User: The target is a rhodanese domain-containing protein from an Actinomycetota bacterium.

Target sequence: MDIEFNKGRIDKDELKQAIEEKEVKVVEVMPASEYENGHIKSALNIEPSKIKDLAPKLLKKDDNIVVYCKDLTCLQSPFLVRWLRERGYKKVLDYEEGKADWKAAGYPMDYGKQP

Starting minibinder: QRRLERLRDRMLALLRRDFAAGRVPDPREIAIAALGDVDPDSAEVRRYANILQQFLNLHPLSADSPEEFEAALSFLLGYR

Here is the predicted structure of the unmutated complex.
Amino acid sequence: MDIEFNKGRIDKDELKQAIEEKEVKVVEVMPASEYENGHIKSALNIEPSKIKDLAPKLLKKDDNIVVYCKDLTCLQSPFLVRWLRERGYKKVLDYEEGKADWKAAGYPMDYGKQP
Amino acid sequence: QRRLERLRDRMLALLRRDFAAGRVPDPREIAIAALGDVDPDSAEVRRYANILQQFLNLHPLSADSPEEFEAALSFLLGYR
């Protein structure tokens, strides 16, 4: 699929396809307990309080990155997108509708601590 | 907007006061005080208390500079 990073956003169907084609790194920006209780299949976790420490360790500047959090009320994902773009990560999208939208669609999820 | 800038400035002052006093900021109390003349049980108070809580969750990022601290709050207040 063609990923349009200029849009700044990606919906659940585009994200599902991008994951299946192994085209993106997916990041949940929520507390580890929320991640462990269910996250988008293949997602990494960056806790909001640890963005500065973990983002450079988990993400490369040329990665295709999708960030999400809980739902539309969660501002952590648009914040992390902005934070990354300011620091030279050019290929970053926000899945704004977040984990709630993914779960409601019955799309693939994983559980437990990240590898 | 001038209203959001005044709101931001009031919130920053209250946060800095609590930090200087060694107190843990209370998002609801700060939202009520910063909004002024507001129903404390209103949706508006809940909205800004939630924004402040999310800002506090990101608090360690703002330790890099005072400018980044202010910019983070400005971004969250103006988003959506």

All structures and binding outcomes discussed here are computed predictions, not measurements.

Should the first trial, Gln54→Tyr/Asp64→Asn in the binder, be considered a gain-of-binding variant?

Model: No, it is predicted to lose a great deal of binding. In the starting design, Gln54 in helix 3 hydrogen-bonds to the backbone of target Thr73 and Leu75, while Asp64, in a loop, forms a salt bridge with target Lys52. Tyrosine probably cannot reproduce the amide's bonds, and asparagine lacks the charge. The variant has no reliable modelled placement, so both explanations are inferences.

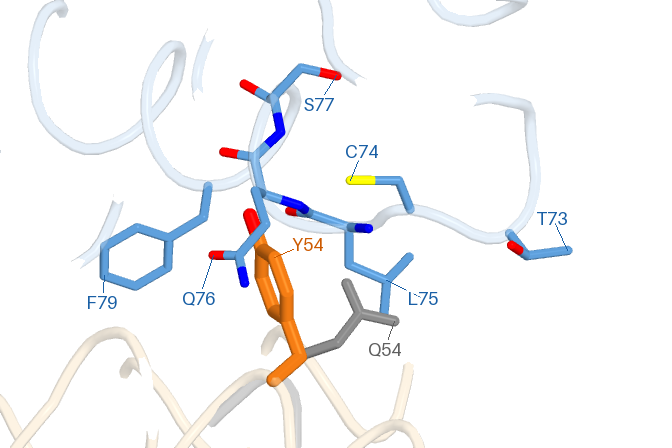
Gln54→Tyr near target Thr73, Cys74 and Leu75, with the old side chain gray, the new one orange and target residues blue. Dashes in these pictures mark polar contacts in a single prediction; the text follows the consensus of the predictions, so the two can differ.

User: Imagine the starting design with only Asn50→Ser/Phe75→Glu/Leu76→Phe. How would its affinity compare?

Model: Predicted affinity is much lower, with no dependable bound structure. The binder's Phe75, in helix 4, originally rests against target Pro78, Phe79 and Arg82, and its Leu76 against target Leu75 and Phe79. Glutamate brings charge to a largely nonpolar patch, and the bulkier ring next door may crowd it. Binder Asn50 only grazes target Thr73.

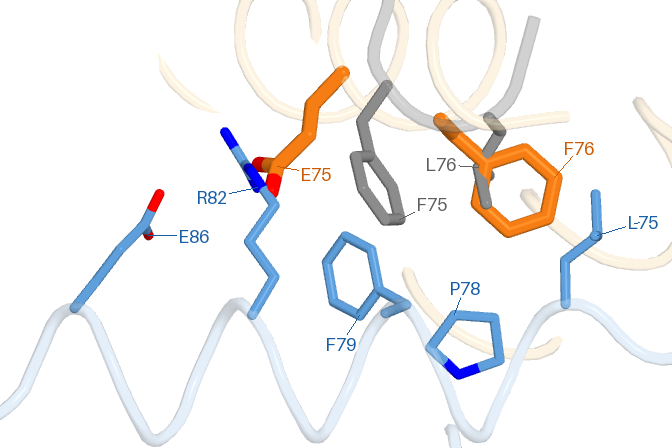
Phe75→Glu/Leu76→Phe beside target Leu75, Pro78, Phe79 and Arg82.

User: What is your verdict on Glu68→Asp/Tyr79→Phe/Arg80→Glu: a help, a hindrance, or neither?

Model: A major hindrance in the prediction, which cannot settle on a complex. Phenylalanine removes the hydroxyl that binder Tyr79 offers target Glu96, and glutamate replaces Arg80's salt bridge to that same residue with likely repulsion. The shorter Asp68 may also struggle to reach target Arg87, which pairs with the original glutamate.

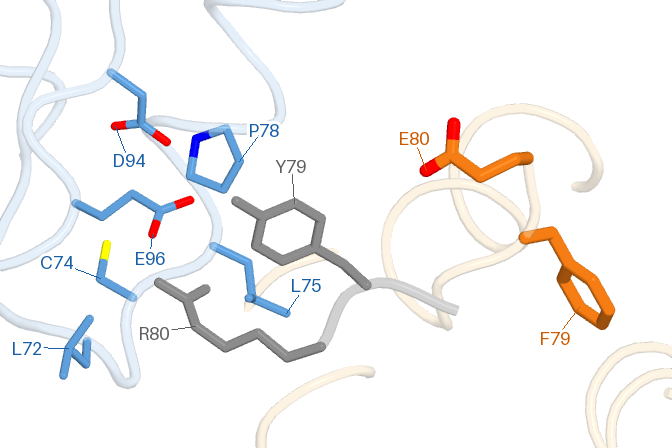
Tyr79→Phe/Arg80→Glu near target Leu75, Pro78 and Glu96.

User: Does Gln54→Tyr/Leu61→Arg/Glu68→Asp weaken or strengthen binding?

Model: It sharply weakens predicted binding and leaves the binder's placement uncertain. The Gln54 amide that holds the target backbone is again gone, and the side chain paired with target Arg87 is again shortened. Binder Leu61 has no steady contact to lose, though a new charge there could matter too.

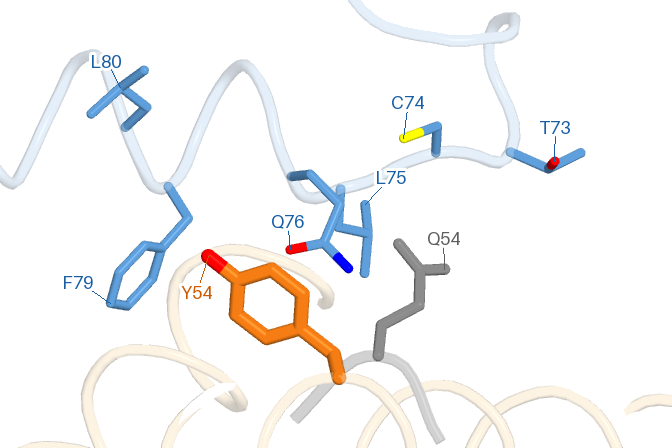
Gln54→Tyr among target Thr73, Cys74, Leu75 and Gln76.

User: Does Asp64→Glu/Tyr79→Met count as a gain-of-binding variant?

Model: No, the expected loss is large, and no trustworthy complex emerges. Methionine has neither the ring that binder Tyr79 lays against target Leu75 and Pro78 nor its hydroxyl. Glu64 keeps the charge that attracts target Lys52, but its extra length may alter the fit.

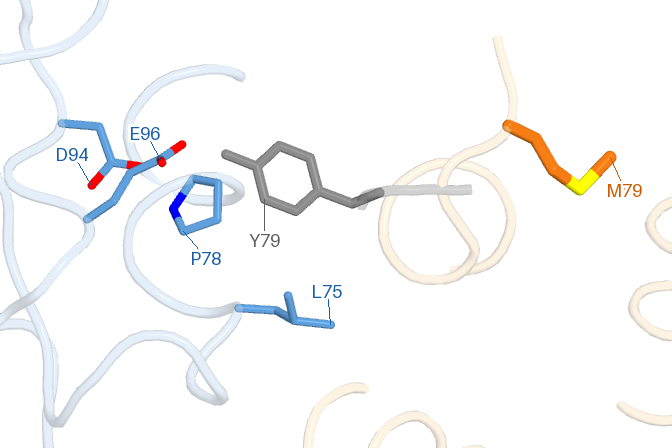
Tyr79→Met beside target Leu75, Pro78, Asp94 and Glu96.

User: Suppose the only differences are Ile51→Ser/Leu61→Ile/Ala72→Val. How does affinity compare?

Model: It is predicted to be far lower, so the starting design remains the current lead. Binder Ala72 sits against target Phe79, where valine may be too bulky. The binder's Ile51 only brushes target Leu75 and its Leu61 has no steady partner, but all three replacements are less suited to helices. Without a reliable placement, the cause stays open.

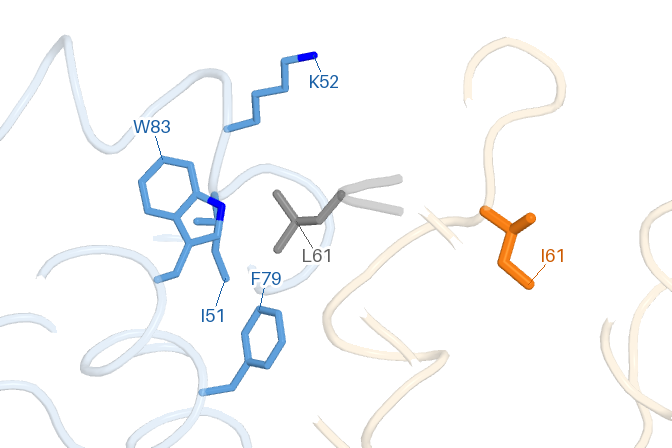
Leu61→Ile near target Ile51, Lys52, Phe79 and Trp83.

User: Is Arg47→His/Leu52→Phe/Ser62→Phe a help, a hindrance, or neither?

Model: A predicted help, and it becomes the current lead. None of these helix 3 positions has a steady target contact beforehand, but Phe62 now meets target Phe79, plausibly covering more of that aromatic surface. Binder Leu58 trades target Pro48 for Leu80, Gln54 gains target Gln76, and Leu61 gains target Ser49, while Asp64 loses its salt bridge. His47 and Phe52 stay off the interface, although they could contribute indirectly.

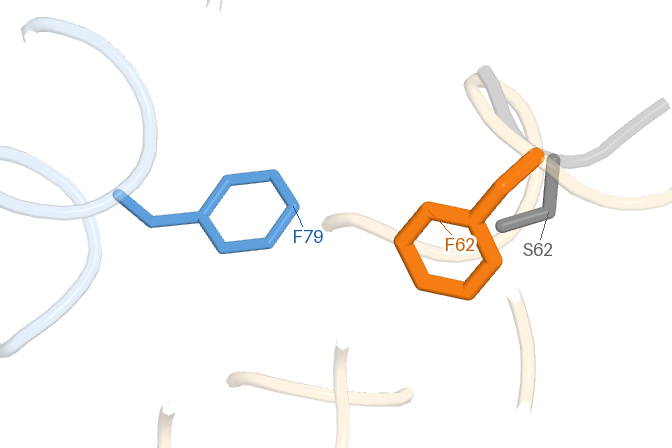
Ser62→Phe beside target Phe79.

User: Does Phe62→Lys/Phe75→Pro/Tyr79→His strengthen or weaken the current lead's binding?

Model: It greatly weakens predicted binding, with no convincing bound arrangement. Three binder rings that together cover target Leu75, Pro78, Phe79 and Arg82 are replaced at once. Lysine and histidine are more polar, and proline probably distorts helix 4.

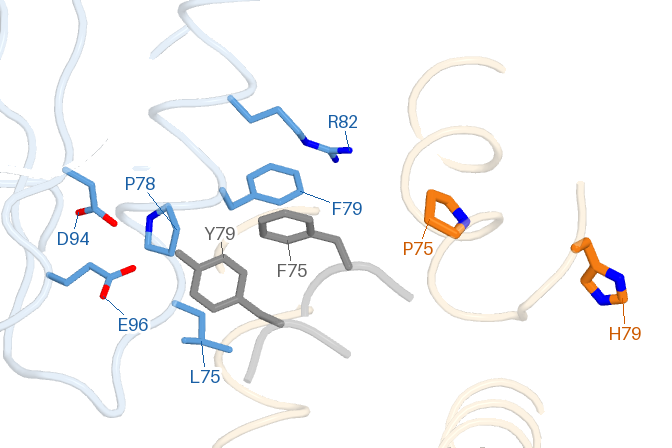
Phe75→Pro/Tyr79→His near target Leu75, Pro78, Phe79 and Arg82.

User: Should Leu61→His/Ala72→Ile/Leu76→Thr be considered a gain of binding?

Model: No, it is a large predicted loss, and its new contacts cannot be assigned. In the current lead, Leu61 touches target Ser49 and Ile51, Ala72 meets target Phe79, and Leu76 covers target Leu75 and Phe79. Histidine and threonine may be too polar for these spots, while isoleucine may overfill alanine's space.

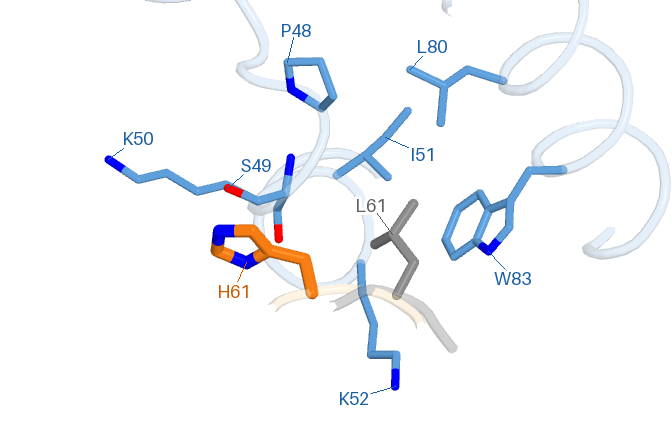
Leu61→His near target Ser49, Ile51 and Trp83.

User: Imagine the current lead with just Asn50→His/Phe75→Met. How would affinity compare?

Model: Computed affinity is much lower. His50 preserves asparagine's hydrogen bond to the backbone of target Thr73 and adds packing there. Met75 still reaches target Phe79 and Arg82 but loses Pro78, suggesting that a flat ring fits this patch better than a flexible chain, though neither swap is tested alone.

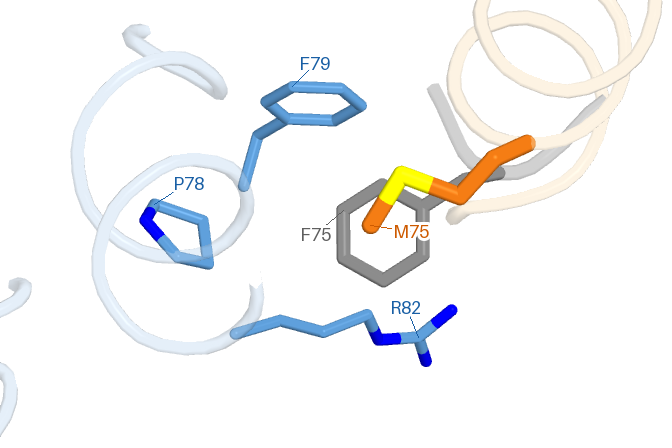
Phe75→Met beside target Pro78, Phe79 and Arg82.

User: Your verdict on Asn57→Glu/Leu58→Glu: help, hindrance, or neither?

Model: A severe predicted hindrance, leaving no well-defined complex. In helix 3, Asn57 hydrogen-bonds to target Gln76, and Leu58 nestles among target Gln76, Phe79 and Leu80. Two adjacent negative charges probably suit this site poorly, especially where one must shed water to take leucine's place.

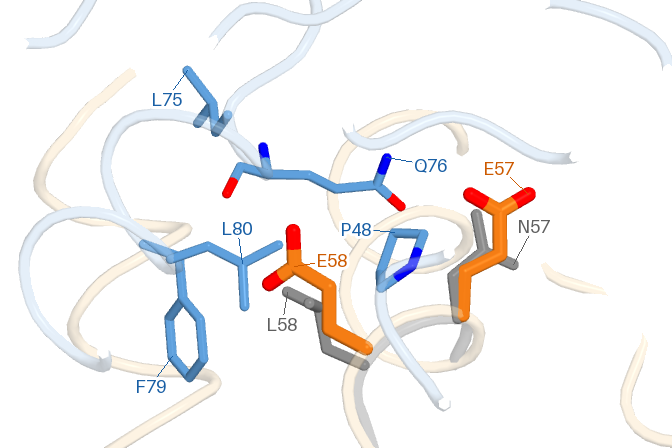
Asn57→Glu/Leu58→Glu near target Gln76, Phe79 and Leu80.

User: Does Leu58→Phe/Phe75→Tyr weaken or strengthen binding?

Model: It weakens modelled binding considerably. Phe58 picks up target Pro48 and Ile51 but gives up Leu80, and Tyr75 exchanges packing against target Pro78 for a hydrogen bond to its backbone. Elsewhere, binder Arg80 loses its links to target Leu72 and Glu96. The larger side chains may shift the binder enough to outweigh their new contacts.

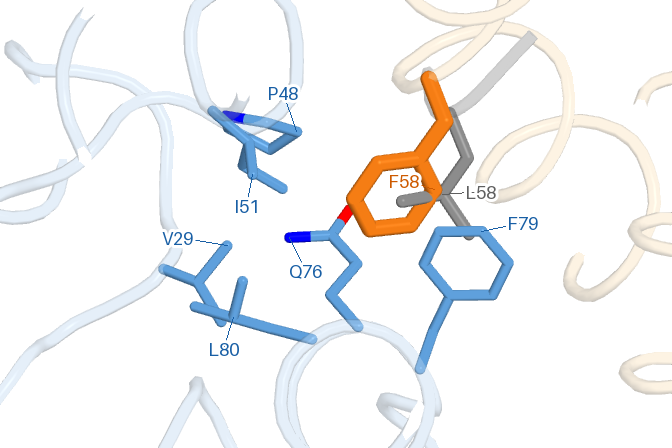
Leu58→Phe among target Pro48, Ile51, Gln76, Phe79 and Leu80.

User: Is Ala21→Ser/Ala34→Glu a gain-of-binding variant?

Model: No, it is predicted to lose binding. These positions in helices 1 and 2 have no steady target contact before or after, so the contacts do not explain it. Losing helix-favoring alanines might unsettle the fold.

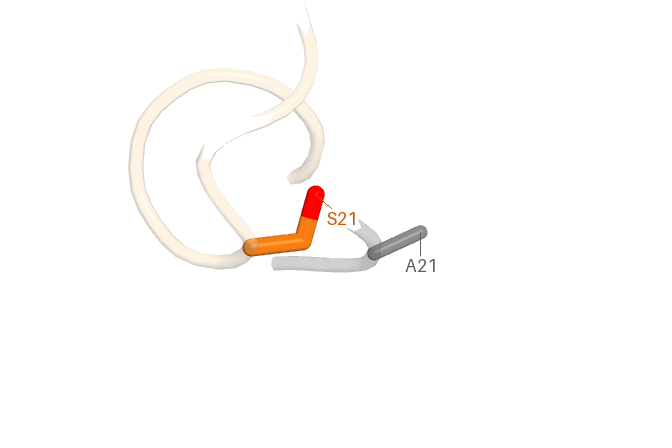
Ala21→Ser, with no target residue close enough to draw.

User: Picture a version differing from the current lead only by Asn50→Ser/Phe69→Glu. How does its affinity compare?

Model: Predicted affinity is higher, and both swaps join the current lead. Ser50 gives up the hydrogen bond to target Thr73, and position 69 in helix 4 has no steady target contact either way. Binder Asn57 gains packing with target Pro48 and a backbone bond to target Ser49, and binder Ile51 settles against target Leu75, while Gln54, Leu58 and Leu61 lose some contact. Helix 3 may sit more favorably, but neither swap can claim the credit alone.

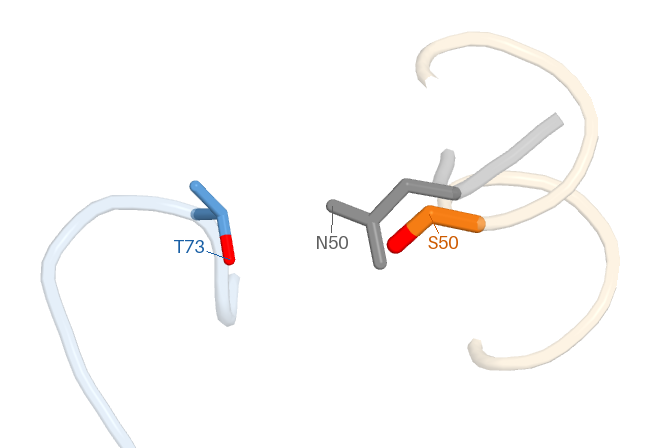
Asn50→Ser near target Thr73.

User: Would Leu15→Gly/Glu67→Ala/Gly78→Asp help, hinder, or do neither?

Model: It helps predicted binding, and all three swaps are carried forward. Position 15 in helix 1 and positions 67 and 78 in helix 4 make no steady target contact in either form. Binder Ile51 loses its packing with target Leu75, so the contacts leave this gain unexplained.

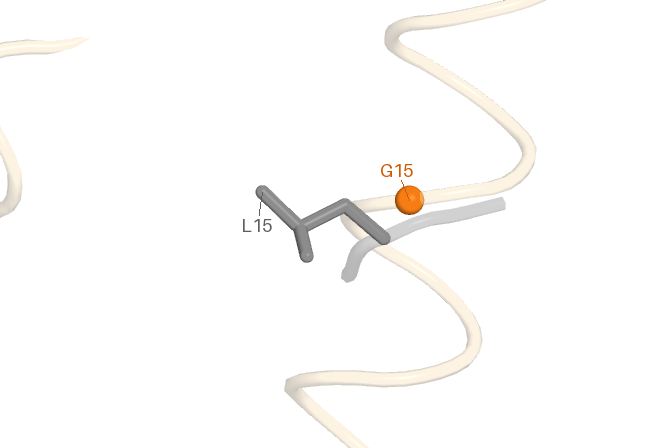
Leu15→Gly, with no target residue within drawing range.

User: Does Gly15→Leu/Ser65→Asp/Glu69→Phe strengthen or weaken binding?

Model: It weakens predicted binding. The trial undoes two retained swaps and adds a charge in a loop, all without direct target contact. Binder Tyr79 gains a hydrogen bond to target Glu96 while Arg80 loses one to the backbone of target Leu72, an exchange that does not clearly explain the decline.

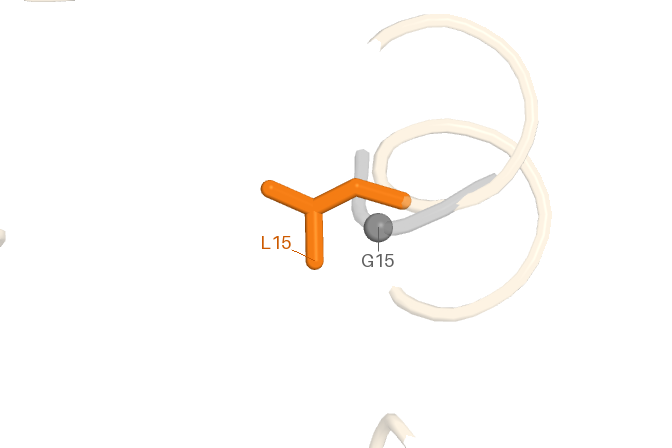
Gly15→Leu, with no target residue near enough to show.

User: Should Asn57→Gly/Leu61→Ile/Tyr79→Arg be classed as a gain of binding?

Model: No, the computed loss is large. Gly57 has a backbone bond to target Ser49 but no side chain to bond with target Gln76. Ile61 holds target Ile51 but loses Trp83, and Arg79 holds target Leu75 but loses Pro78. Binder Arg80's salt bridge also disappears, so the damage may be spread across the interface.

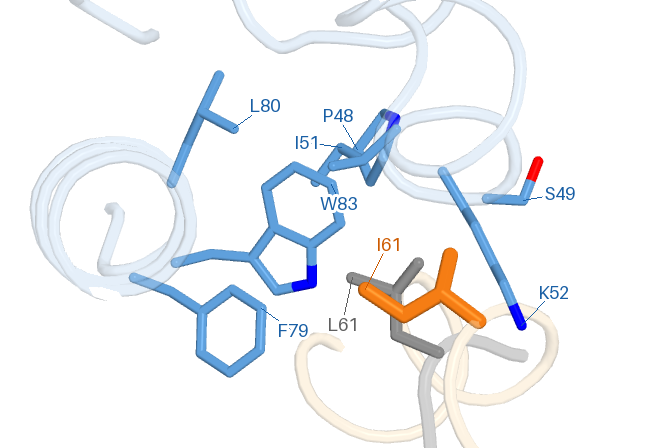
Leu61→Ile among target Ser49, Ile51, Phe79 and Trp83.

User: With only Ser50→Asn/Phe52→Leu/Glu69→Phe changed, how would affinity compare with the current lead?

Model: It is expected to be far lower. All three swaps restore starting residues. Asn50 regains its bond to the backbone of target Thr73, and binder Gln54 and Leu61 also add contacts, so the interface does not account for the drop. Positions 52 and 69 have no steady target partner and might act through the binder's fold.

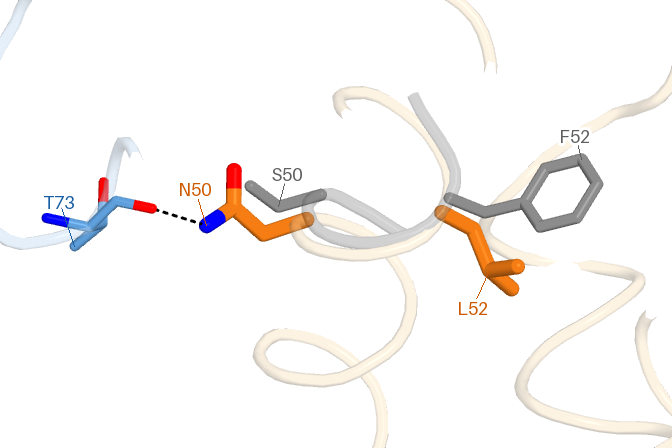
Ser50→Asn/Phe52→Leu, with target Thr73 drawn.

User: What is the verdict on Gln54→Leu/Phe75→Ile: help, hindrance, or neither?

Model: A strong predicted hindrance, so the current lead stands. Leu54 lies against target Leu75 and Gln76 but cannot make glutamine's hydrogen bonds to the target backbone. Ile75, like methionine earlier, keeps target Phe79 and Arg82 but misses Pro78. Binder Phe62 also loses target Phe79 and Arg80 loses its salt bridge, suggesting a wider shift.

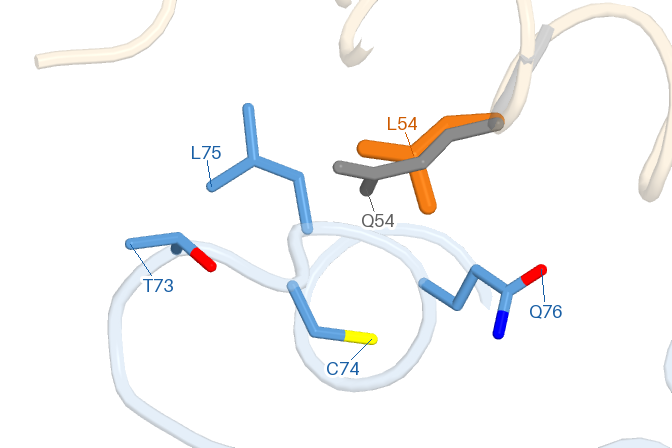
Gln54→Leu beside target Thr73, Cys74, Leu75 and Gln76.

User: Which design is best overall, and what does this target want from a binder?

Model: The best combines Arg47→His/Leu52→Phe/Ser62→Phe, Asn50→Ser/Phe69→Glu and Leu15→Gly/Glu67→Ala/Gly78→Asp. It is predicted to bind far better than the start, with a confidently modelled interface.

Final sequence: QRRLERLRDRMLALGRRDFAAGRVPDPREIAIAALGDVDPDSAEVRHYASIFQQFLNLHPLFADSPAEEEAALSFLLDYR

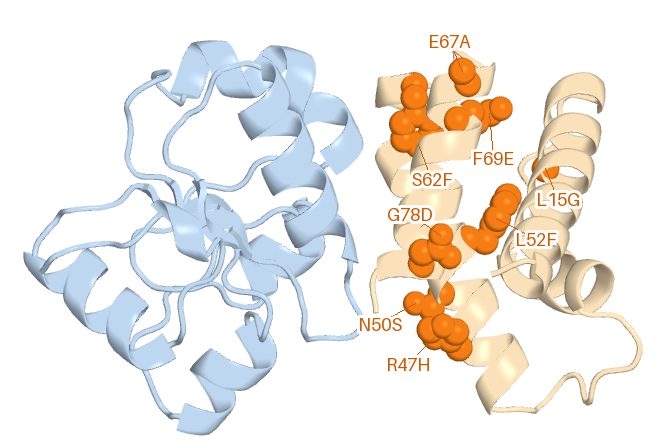
The whole final complex, with the target pale blue, the binder pale orange and side chains that differ from the start as orange spheres.

The predictions favor a closely fitted nonpolar face on binder helices 3 and 4. The binder's Leu58, Phe62, small Ala72 and Phe75 gather around target Phe79. Its Phe75 and Tyr79 rings cover target Pro78, its Leu76 and Tyr79 meet target Leu75, and its Leu61 reaches target Ile51 and Trp83. Around that face, they favor amides at binder position 54, for the backbone of target Thr73 and Leu75, and at 57, for target Gln76, plus a positive Arg80 opposite target Glu96.

They disfavor variants that put charge or proline into the nonpolar face, enlarge binder Leu58 or Ala72, or replace its Gln54, Phe75 or Tyr79, even with similar residues. Extra contacts alone do not ensure better predicted binding, and positions away from the interface also appear to matter. Because every trial combines swaps, the preference at any single position remains an inference.